# Side-chain chemistry at a nanobody interface with cytochrome c

A helical glutamate stood out at the site on the target, a class I cytochrome c from Pseudomonadota: it accepted hydrogen bonds from the starting nanobody while lying close to another negative charge. All structures and binding outcomes described here were predicted in silico, not measured.

Target sequence: MKLQFLLLACTVASPLALAAPPPVDPAMLELADKSRCLTCHDVDETVRGPAWRDVAKRYRGKPEVEEVLVAKVYEGGGGVWGNDYMSANKRAGIDNIRILVRWILSLP

Starting nanobody (VHH): QLQLVESGGGLVQAGGSLRLSCTASGSANYMGWFRQGPGKEREFVAVISYSGDYIYYVDSVKGRFTISRDNAKNTLYLQMNSLKSEDTAVYYCAAVRDRNPDWAYWGKGTRVTVSS

Folding the sequences together gives this model.
């Protein structure tokens, strides 16, 4: 009578193997919401405007672009993301816009 | 293809004033000033949009420098008041022309020396 003990290997699917995006700062999402950005933008998905991770990827390593992006958010304008036009966002104020742009450009 | 030519640099005493100009060969969506001091990396100074509705300065020059533009002449200005020795640098005119937000166009620079 041969008794073979089968070793049960527990395989746990890693959530990271499912390619979950990194979590984002809730304070920055709240600032973006108060600045009316989330109607047209999402961190991970294209809505009317580009996903913010795609913006970060395009301009990574180009710190001088920050000043132009802040200006474009403030005044509105078209960009390299297709035919949609981003409305001016002057009510948010330049300081809040700069905080958001810096955060967006830091996204992985 | 856009060409930028700065002028107005020179030697000035601390507390003095200078006005820089930059003539462009055509229009640009954004124009700005950068500077490079001795032994330093080039740094942003100021930007102005075509409409003039957006203007921004690096903190070290706020209240002392005024950027302006004359779109009919394709000319950018920097009025520099209350100059400090730390303002000693080569000043570069730069422009963003198309939808691409890169600073793609640069002048050769104009030298500003602030003596103490």
């Amino acid at each position: 009578m041969k008794l073979q003990f089968l070793l049960l290997a527990c395989t746990v699917a890693s959530p990271l193997a499912l390619a979950a995006p990194p979590p984002v700062d809730p304070a920055m999402l709240e600032l973006a919401d108060k600045s009316r950005c989330l109607t047209c933008h999402d961190v991970d998905e294209t809505v009317r405007g580009p996903a913010w991770r795609d913006v970060a990827k395009r301009y990574r390593g180009k710190p001088e672009v920050e000043e132009v992006l802040v200006a474009k958010v403030y005044e509105g304008g078209g960009g390299v993301w297709g035919n949609d036009y981003m409305s001016a966002n002057k009510r948010a104020g330049i300081d809040n816009i700069r905080i958001l742009v810096r955060w967006i450009l830091s996204l992985p | 293809q856009l060409q930028l030519v700065e002028s107005g640099g020179g030697l000035v005493q601390a507390g003095g004033s200078l006005r820089l100009s930059c003539t462009a060969s055509g229009s640009a969506n954004y124009m700005g000033w950068f500077r490079q001091g001795p032994g330093k990396e080039r740094e942003f100074v100021a930007v102005i949009s075509y409409s003039g509705d957006y203007i921004y300065y690096v903190d070290s020059v706020k209240g002392r420098f005024t950027i302006s533009r004359d779109n009919a002449k394709n000319t950018l200005y920097l009025q520099m008041n209350s100059l400090k020795s730390e303002d000693t640098a080569v000043y570069y005119c730069a422009a963003v022309r198309d939808r691409n937000p890169d600073w793609a166009y640069w002048g050769k620079g104009t030298r500003v020396t602030v003596s103490s």

Numbering runs sequentially along each chain, not by an antibody scheme. Each step made swaps in the template, the best nanobody up to that point.

## The helical face and its flanks

Step 1 combined Y30I and D53R. Binder Tyr30 had rested on the target's Val68, Ala71 and Lys72, while binder Asp53 had paired with target Lys90, close to target Glu75. The variant was predicted to bind much more weakly. It had no reliable placement, and the loss could have come from either swap.

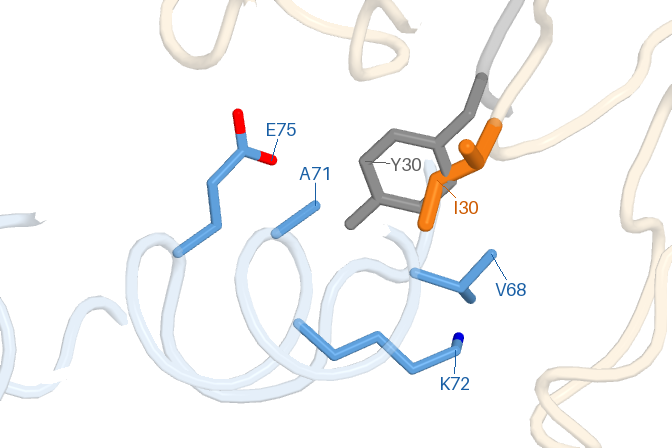
Y30I beside target Val68, Ala71 and Lys72, with the old side chain gray, the new one orange and target residues blue. In every panel, a dashed line is a polar contact in that particular model; the discussion ignores those that don't recur across predictions.

Step 2, Y54A, replaced a tyrosine that lay against the target's Val70, Ala71, Tyr74, Glu75 and Ile94 and hydrogen-bonded to its Arg98. Predicted affinity decreased, and the binding geometry became uncertain. A methyl group probably could not cover this broad, largely nonpolar patch.

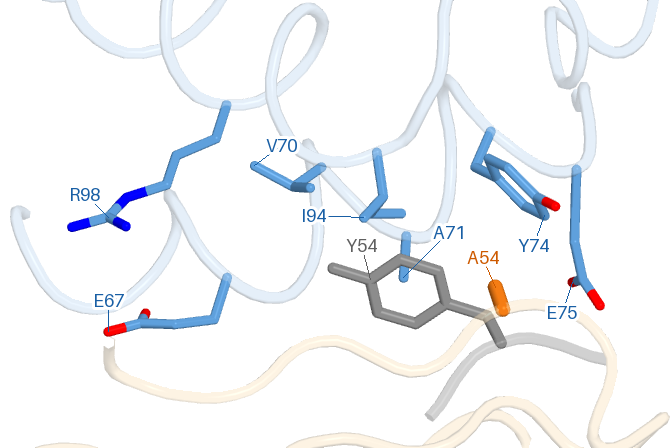
Y54A among target Val70, Ala71, Tyr74 and Ile94.

Step 3 paired Y54N, at the same patch, with P101V. Binder Pro101 had nestled among target Tyr59, Val65, Val68 and Leu69. The pair was predicted to be severely damaging. No dependable complex emerged, perhaps because separate hydrophobic contacts were disturbed together.

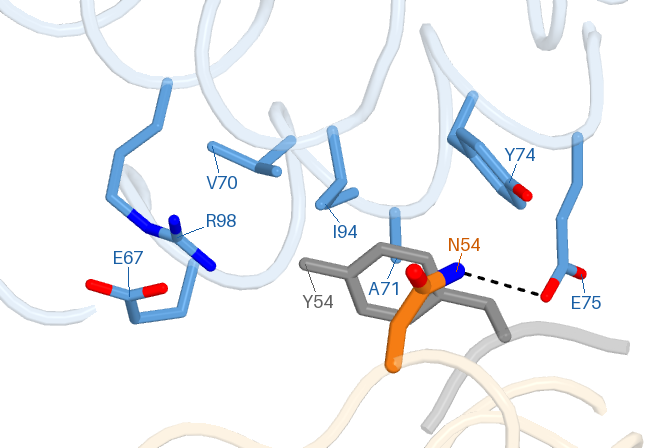
Y54N facing target Val70, Tyr74 and Ile94.

Step 4 made Y30N alone, exchanging the ring over target Val68, Ala71 and Lys72 for a small amide. Predicted affinity fell sharply, leaving no trustworthy contacts. This single swap suggested that the tyrosine's broad surface mattered.

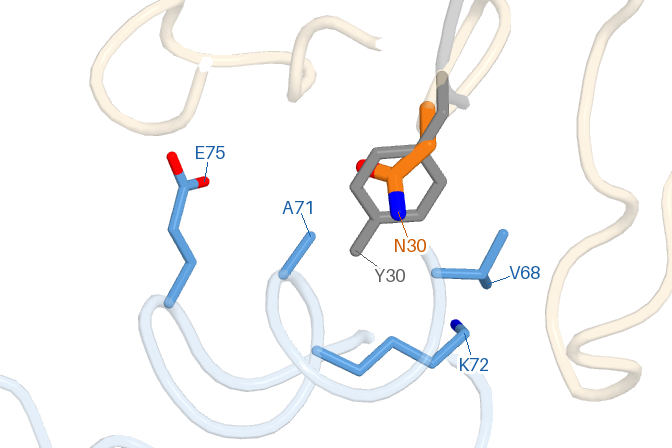
Y30N next to target Val68, Ala71 and Lys72.

Step 5 introduced Y54R and P101L, altering the binder's contacts around target Tyr74 and Tyr59, respectively. These swaps were predicted to weaken binding greatly, and the nanobody could not be placed with assurance. Charge on a nonpolar patch, or extra bulk in place of proline, may have been responsible.

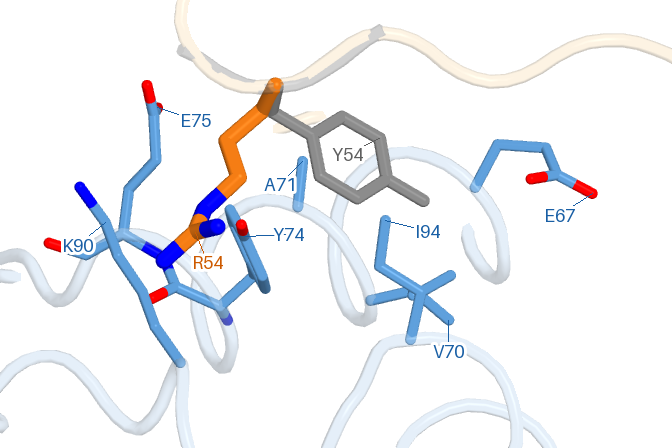
Y54R laid onto the earlier design's pose, near target Tyr74, Glu75 and Lys90.

Step 6, V96L, lengthened a binder side chain that touched target Val68. It was predicted to be harmful. Although no clear arrangement resulted, one reading is that this space suited a compact, beta-branched residue. The starting nanobody remained the template.

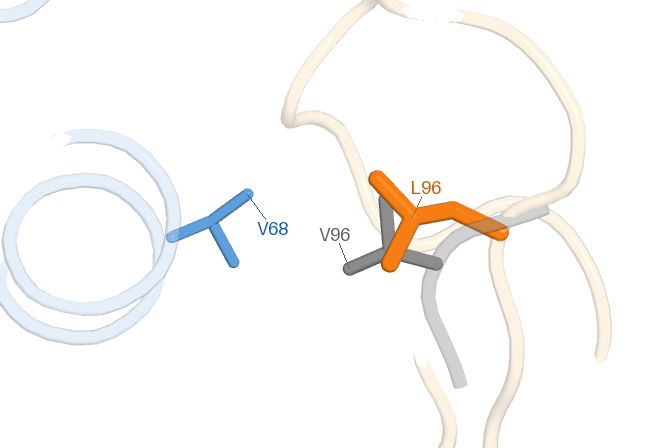
V96L beside target Val68.

## The long binding loop and the nanobody's supporting face

Step 7 brought together R99P and D102F. Binder Arg99 had touched target Gly79 and made a backbone hydrogen bond to target Lys72, while binder Asp102 had formed a salt bridge with target Lys62. The variant was predicted to bind more tightly and became the template.

Pro99 kept the arginine's contacts, Phe102 lay against target Tyr59, Lys62 and Val65, and binder Asp98 gained a salt bridge to target Lys72. Proline may have stiffened the loop while phenylalanine buried nonpolar surface, but their contributions were not separated.

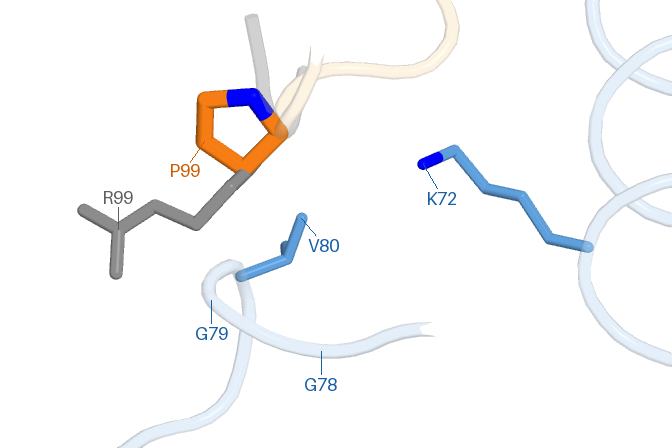
R99P alongside target Lys72, Gly78, Gly79 and Val80.

Step 8, V47W, enlarged a binder residue that had no lasting contact with the target. It was predicted to be highly damaging. With no credible complex to inspect, crowding of neighbouring interface residues by the indole remained a conjecture.

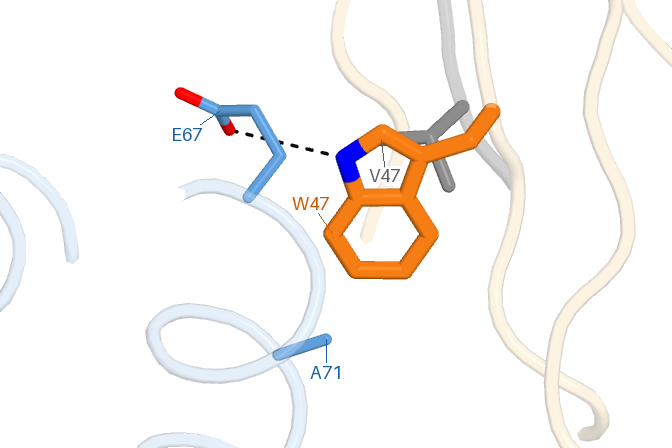
V47W near target Glu67 and Ala71.

Step 9 coupled Y54D, on the patch around target Tyr74, with I55V, whose isoleucine had only grazed target Ile94. Predicted affinity decreased steeply, and the docking was unresolved. Aspartate seemed the likelier cause, since it removed the ring and would bring negative charge near target Glu67 and Glu75.

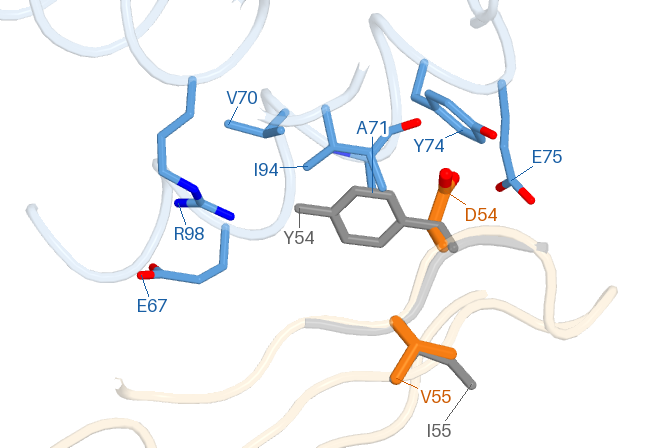
Y54D and I55V laid onto the earlier design's pose, by target Glu67, Tyr74, Glu75 and Ile94.

Step 10 made Y30R and W103Y. In this template, binder Tyr30 hydrogen-bonded to target Glu75 besides its earlier contacts. Binder Trp103 leaned on target Glu64 and Val68 and hydrogen-bonded to the Glu64 backbone. Much weaker binding was predicted, without a settled orientation. Either replacement may have failed to reproduce the original ring's fit and hydrogen bond.

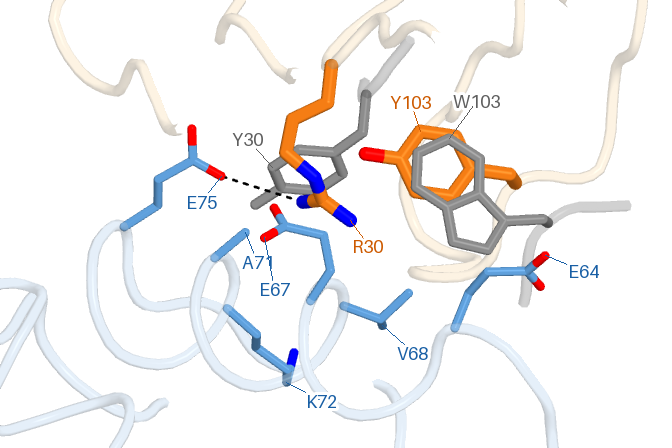
Y30R and W103Y with target Glu64, Val68, Lys72 and Glu75.

Step 11, N100E, changed a binder asparagine that merely brushed target Arg58 and Val80. The swap was predicted to strengthen binding and was carried forward. Glu100 formed a salt bridge with target Arg58, hydrogen-bonded to target Tyr59 and rested against target Val80. Its added reach and negative charge probably engaged partners that asparagine could not hold.

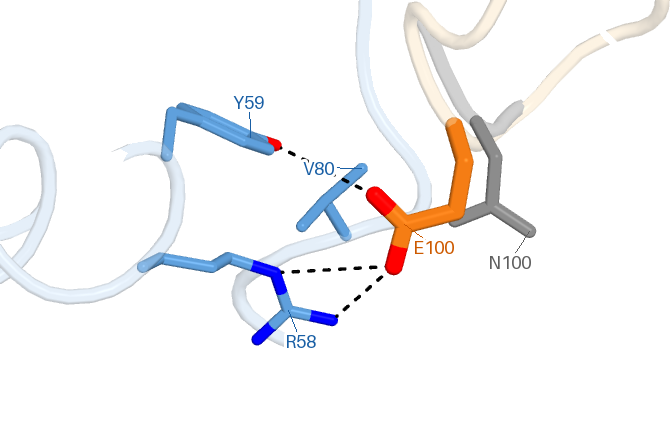
N100E among target Arg58, Tyr59 and Val80.

Step 12 applied Y30T and W103F to the binder rings that shared target Val68. The combination was predicted to be very harmful and gave no well-defined complex. Threonine offers less surface, and phenylalanine lacks the indole's hydrogen-bond donor, so either could have contributed.

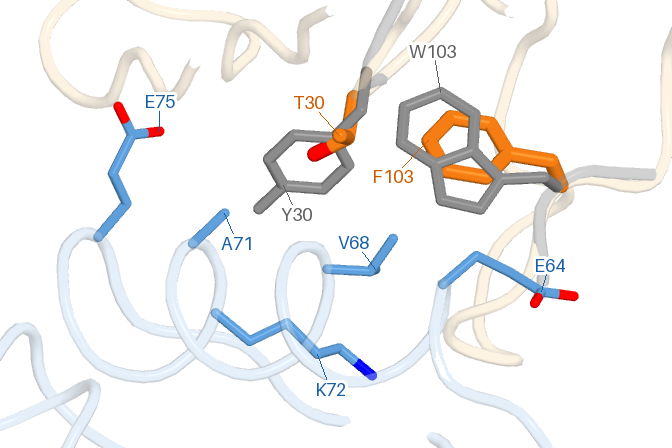
Y30T and W103F around target Glu64, Val68 and Ala71.

Step 13, P99L, replaced the binder proline adjoining target Lys72 and Gly79. Predicted affinity dropped markedly. Leucine retained those contacts, but binder Asp98 lost its salt bridge to target Lys72, and binder Glu100 left target Val80. Proline therefore seemed to act by positioning its neighbours.

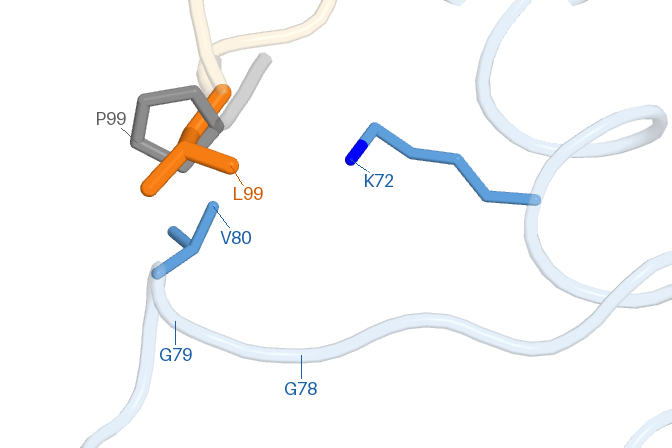
P99L beside target Lys72, Gly79 and Val80.

## The patch around target Glu67 and Ile94

Step 14 joined Y54F with Y56T. Binder Tyr54 had covered the nonpolar patch and hydrogen-bonded to target Arg98, while binder Tyr56 had lain against target Glu67 and Arg98. The pair was predicted to be advantageous and entered the template.

Both positions gave up Arg98. Phe54 still covered the patch and also touched target Glu67, while Thr56 hydrogen-bonded to that glutamate and contacted target Ile94. The ring at position 54 apparently mattered more than its hydroxyl, although neither swap could be credited alone.

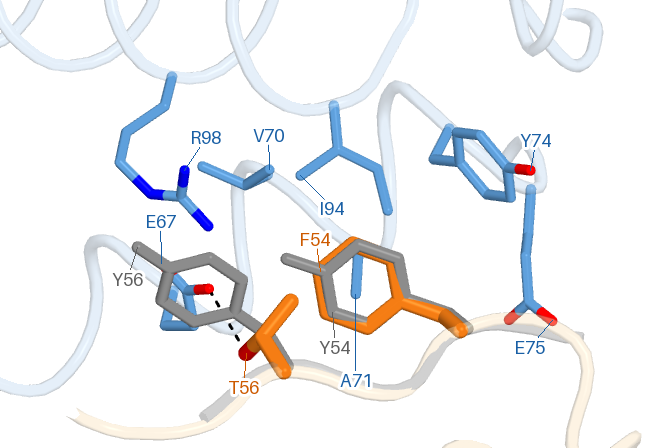
Y54F and Y56T facing target Glu67, Tyr74, Ile94 and Arg98.

## The loop's path from target Lys72 to Glu64

Step 15 made P99L in the updated template, where the proline still met target Lys72 and Gly79. The variant was predicted to bind more weakly. Local contacts survived and binder Tyr30 gained a hydrogen bond to target Glu75, but binder Asp98 and Glu100 again parted from target Lys72 and Val80, respectively. The recurrence supported a loop-shaping role for proline.

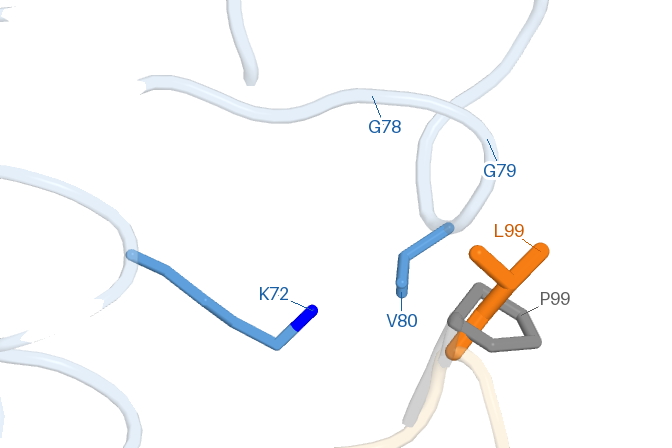
P99L with target Lys72, Gly78, Gly79 and Val80.

Step 16 combined S49T and P101L. Binder Ser49 had hydrogen-bonded to target Glu75, and binder Pro101 had sat among target Tyr59, Val65, Val68, Leu69 and Lys72. The swaps were predicted to weaken binding substantially.

Thr49 kept the hydrogen bond, whereas Leu101 traded target Val65 for Val80. Binder Asp98 and Pro99 lost their polar links to target Lys72, and binder Glu100 lost its hydrogen bond to target Tyr59. This pattern pointed to leucine displacing the loop, though it was never tested alone.

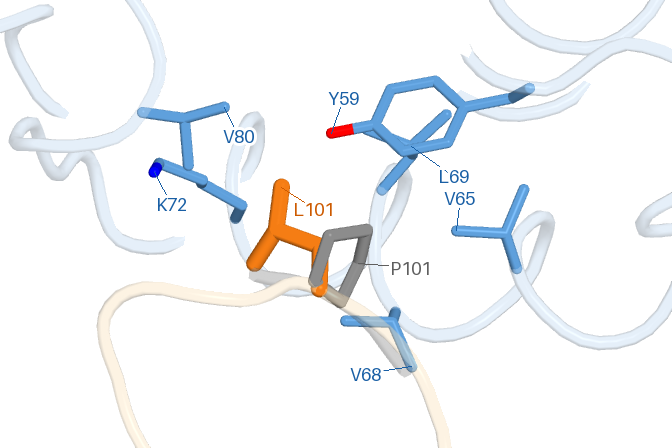
P101L amid target Tyr59, Val65, Leu69 and Val80.

Step 17 introduced D98Y and W103I, replacing the binder's salt-bridge partner for target Lys72 and its indole on target Glu64 and Val68. Predicted affinity decreased greatly, and no convincing placement remained. Losing the charge pair, the indole or both could account for this.

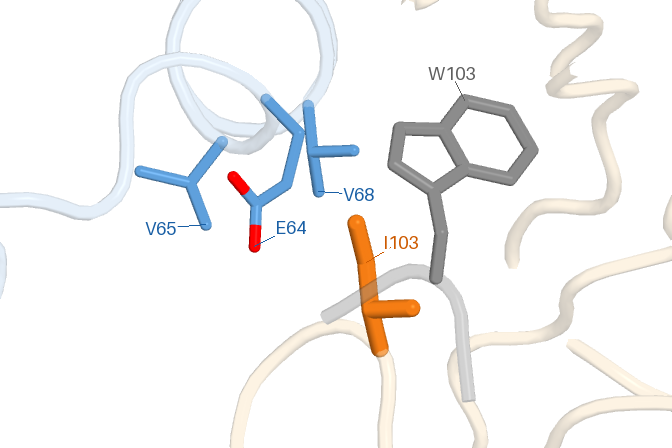
W103I near target Glu64, Val65 and Val68.

## The assembled interface

The best design came from step 14 and carried Y54F, Y56T, R99P, N100E and D102F. It was predicted to bind much more tightly than the starting nanobody, with moderate confidence in the modelled interface.

Final nanobody: QLQLVESGGGLVQAGGSLRLSCTASGSANYMGWFRQGPGKEREFVAVISYSGDFITYVDSVKGRFTISRDNAKNTLYLQMNSLKSEDTAVYYCAAVRDPEPFWAYWGKGTRVTVSS

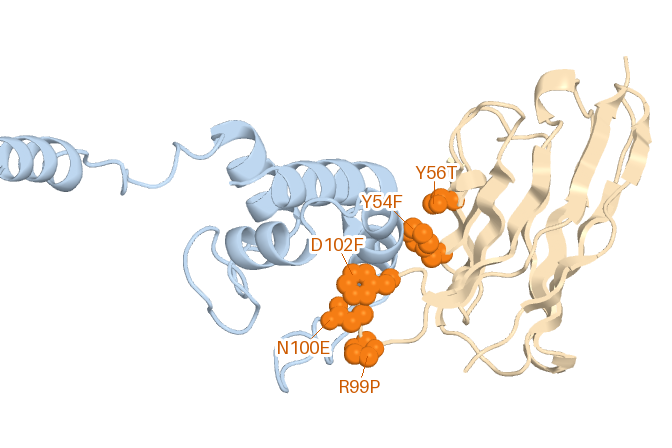
The final complex, with the target pale blue, the binder pale orange and side chains that differ from the start as orange spheres.

The predictions favored aromatic rings against the target's helical face: binder Tyr30 over target Val68 and Ala71, and phenylalanine or tyrosine at binder position 54 by target Tyr74 and Ile94. Binder Trp103 and Pro101 also appeared worth keeping, although they were changed only in pairs. Small hydroxyl residues served the target's acids, with binder Ser49 and Ser51 at Glu75 and binder Thr56 at Glu67.

In the binder's long loop, the predictions favored proline at 99, accompanied by phenylalanine at 102, and acids at 98 and 100 facing target Lys72 and Arg58. They argued against nonaromatic residues at binder positions 30 and 54, added bulk at 47 and 96, and leucine in place of either loop proline.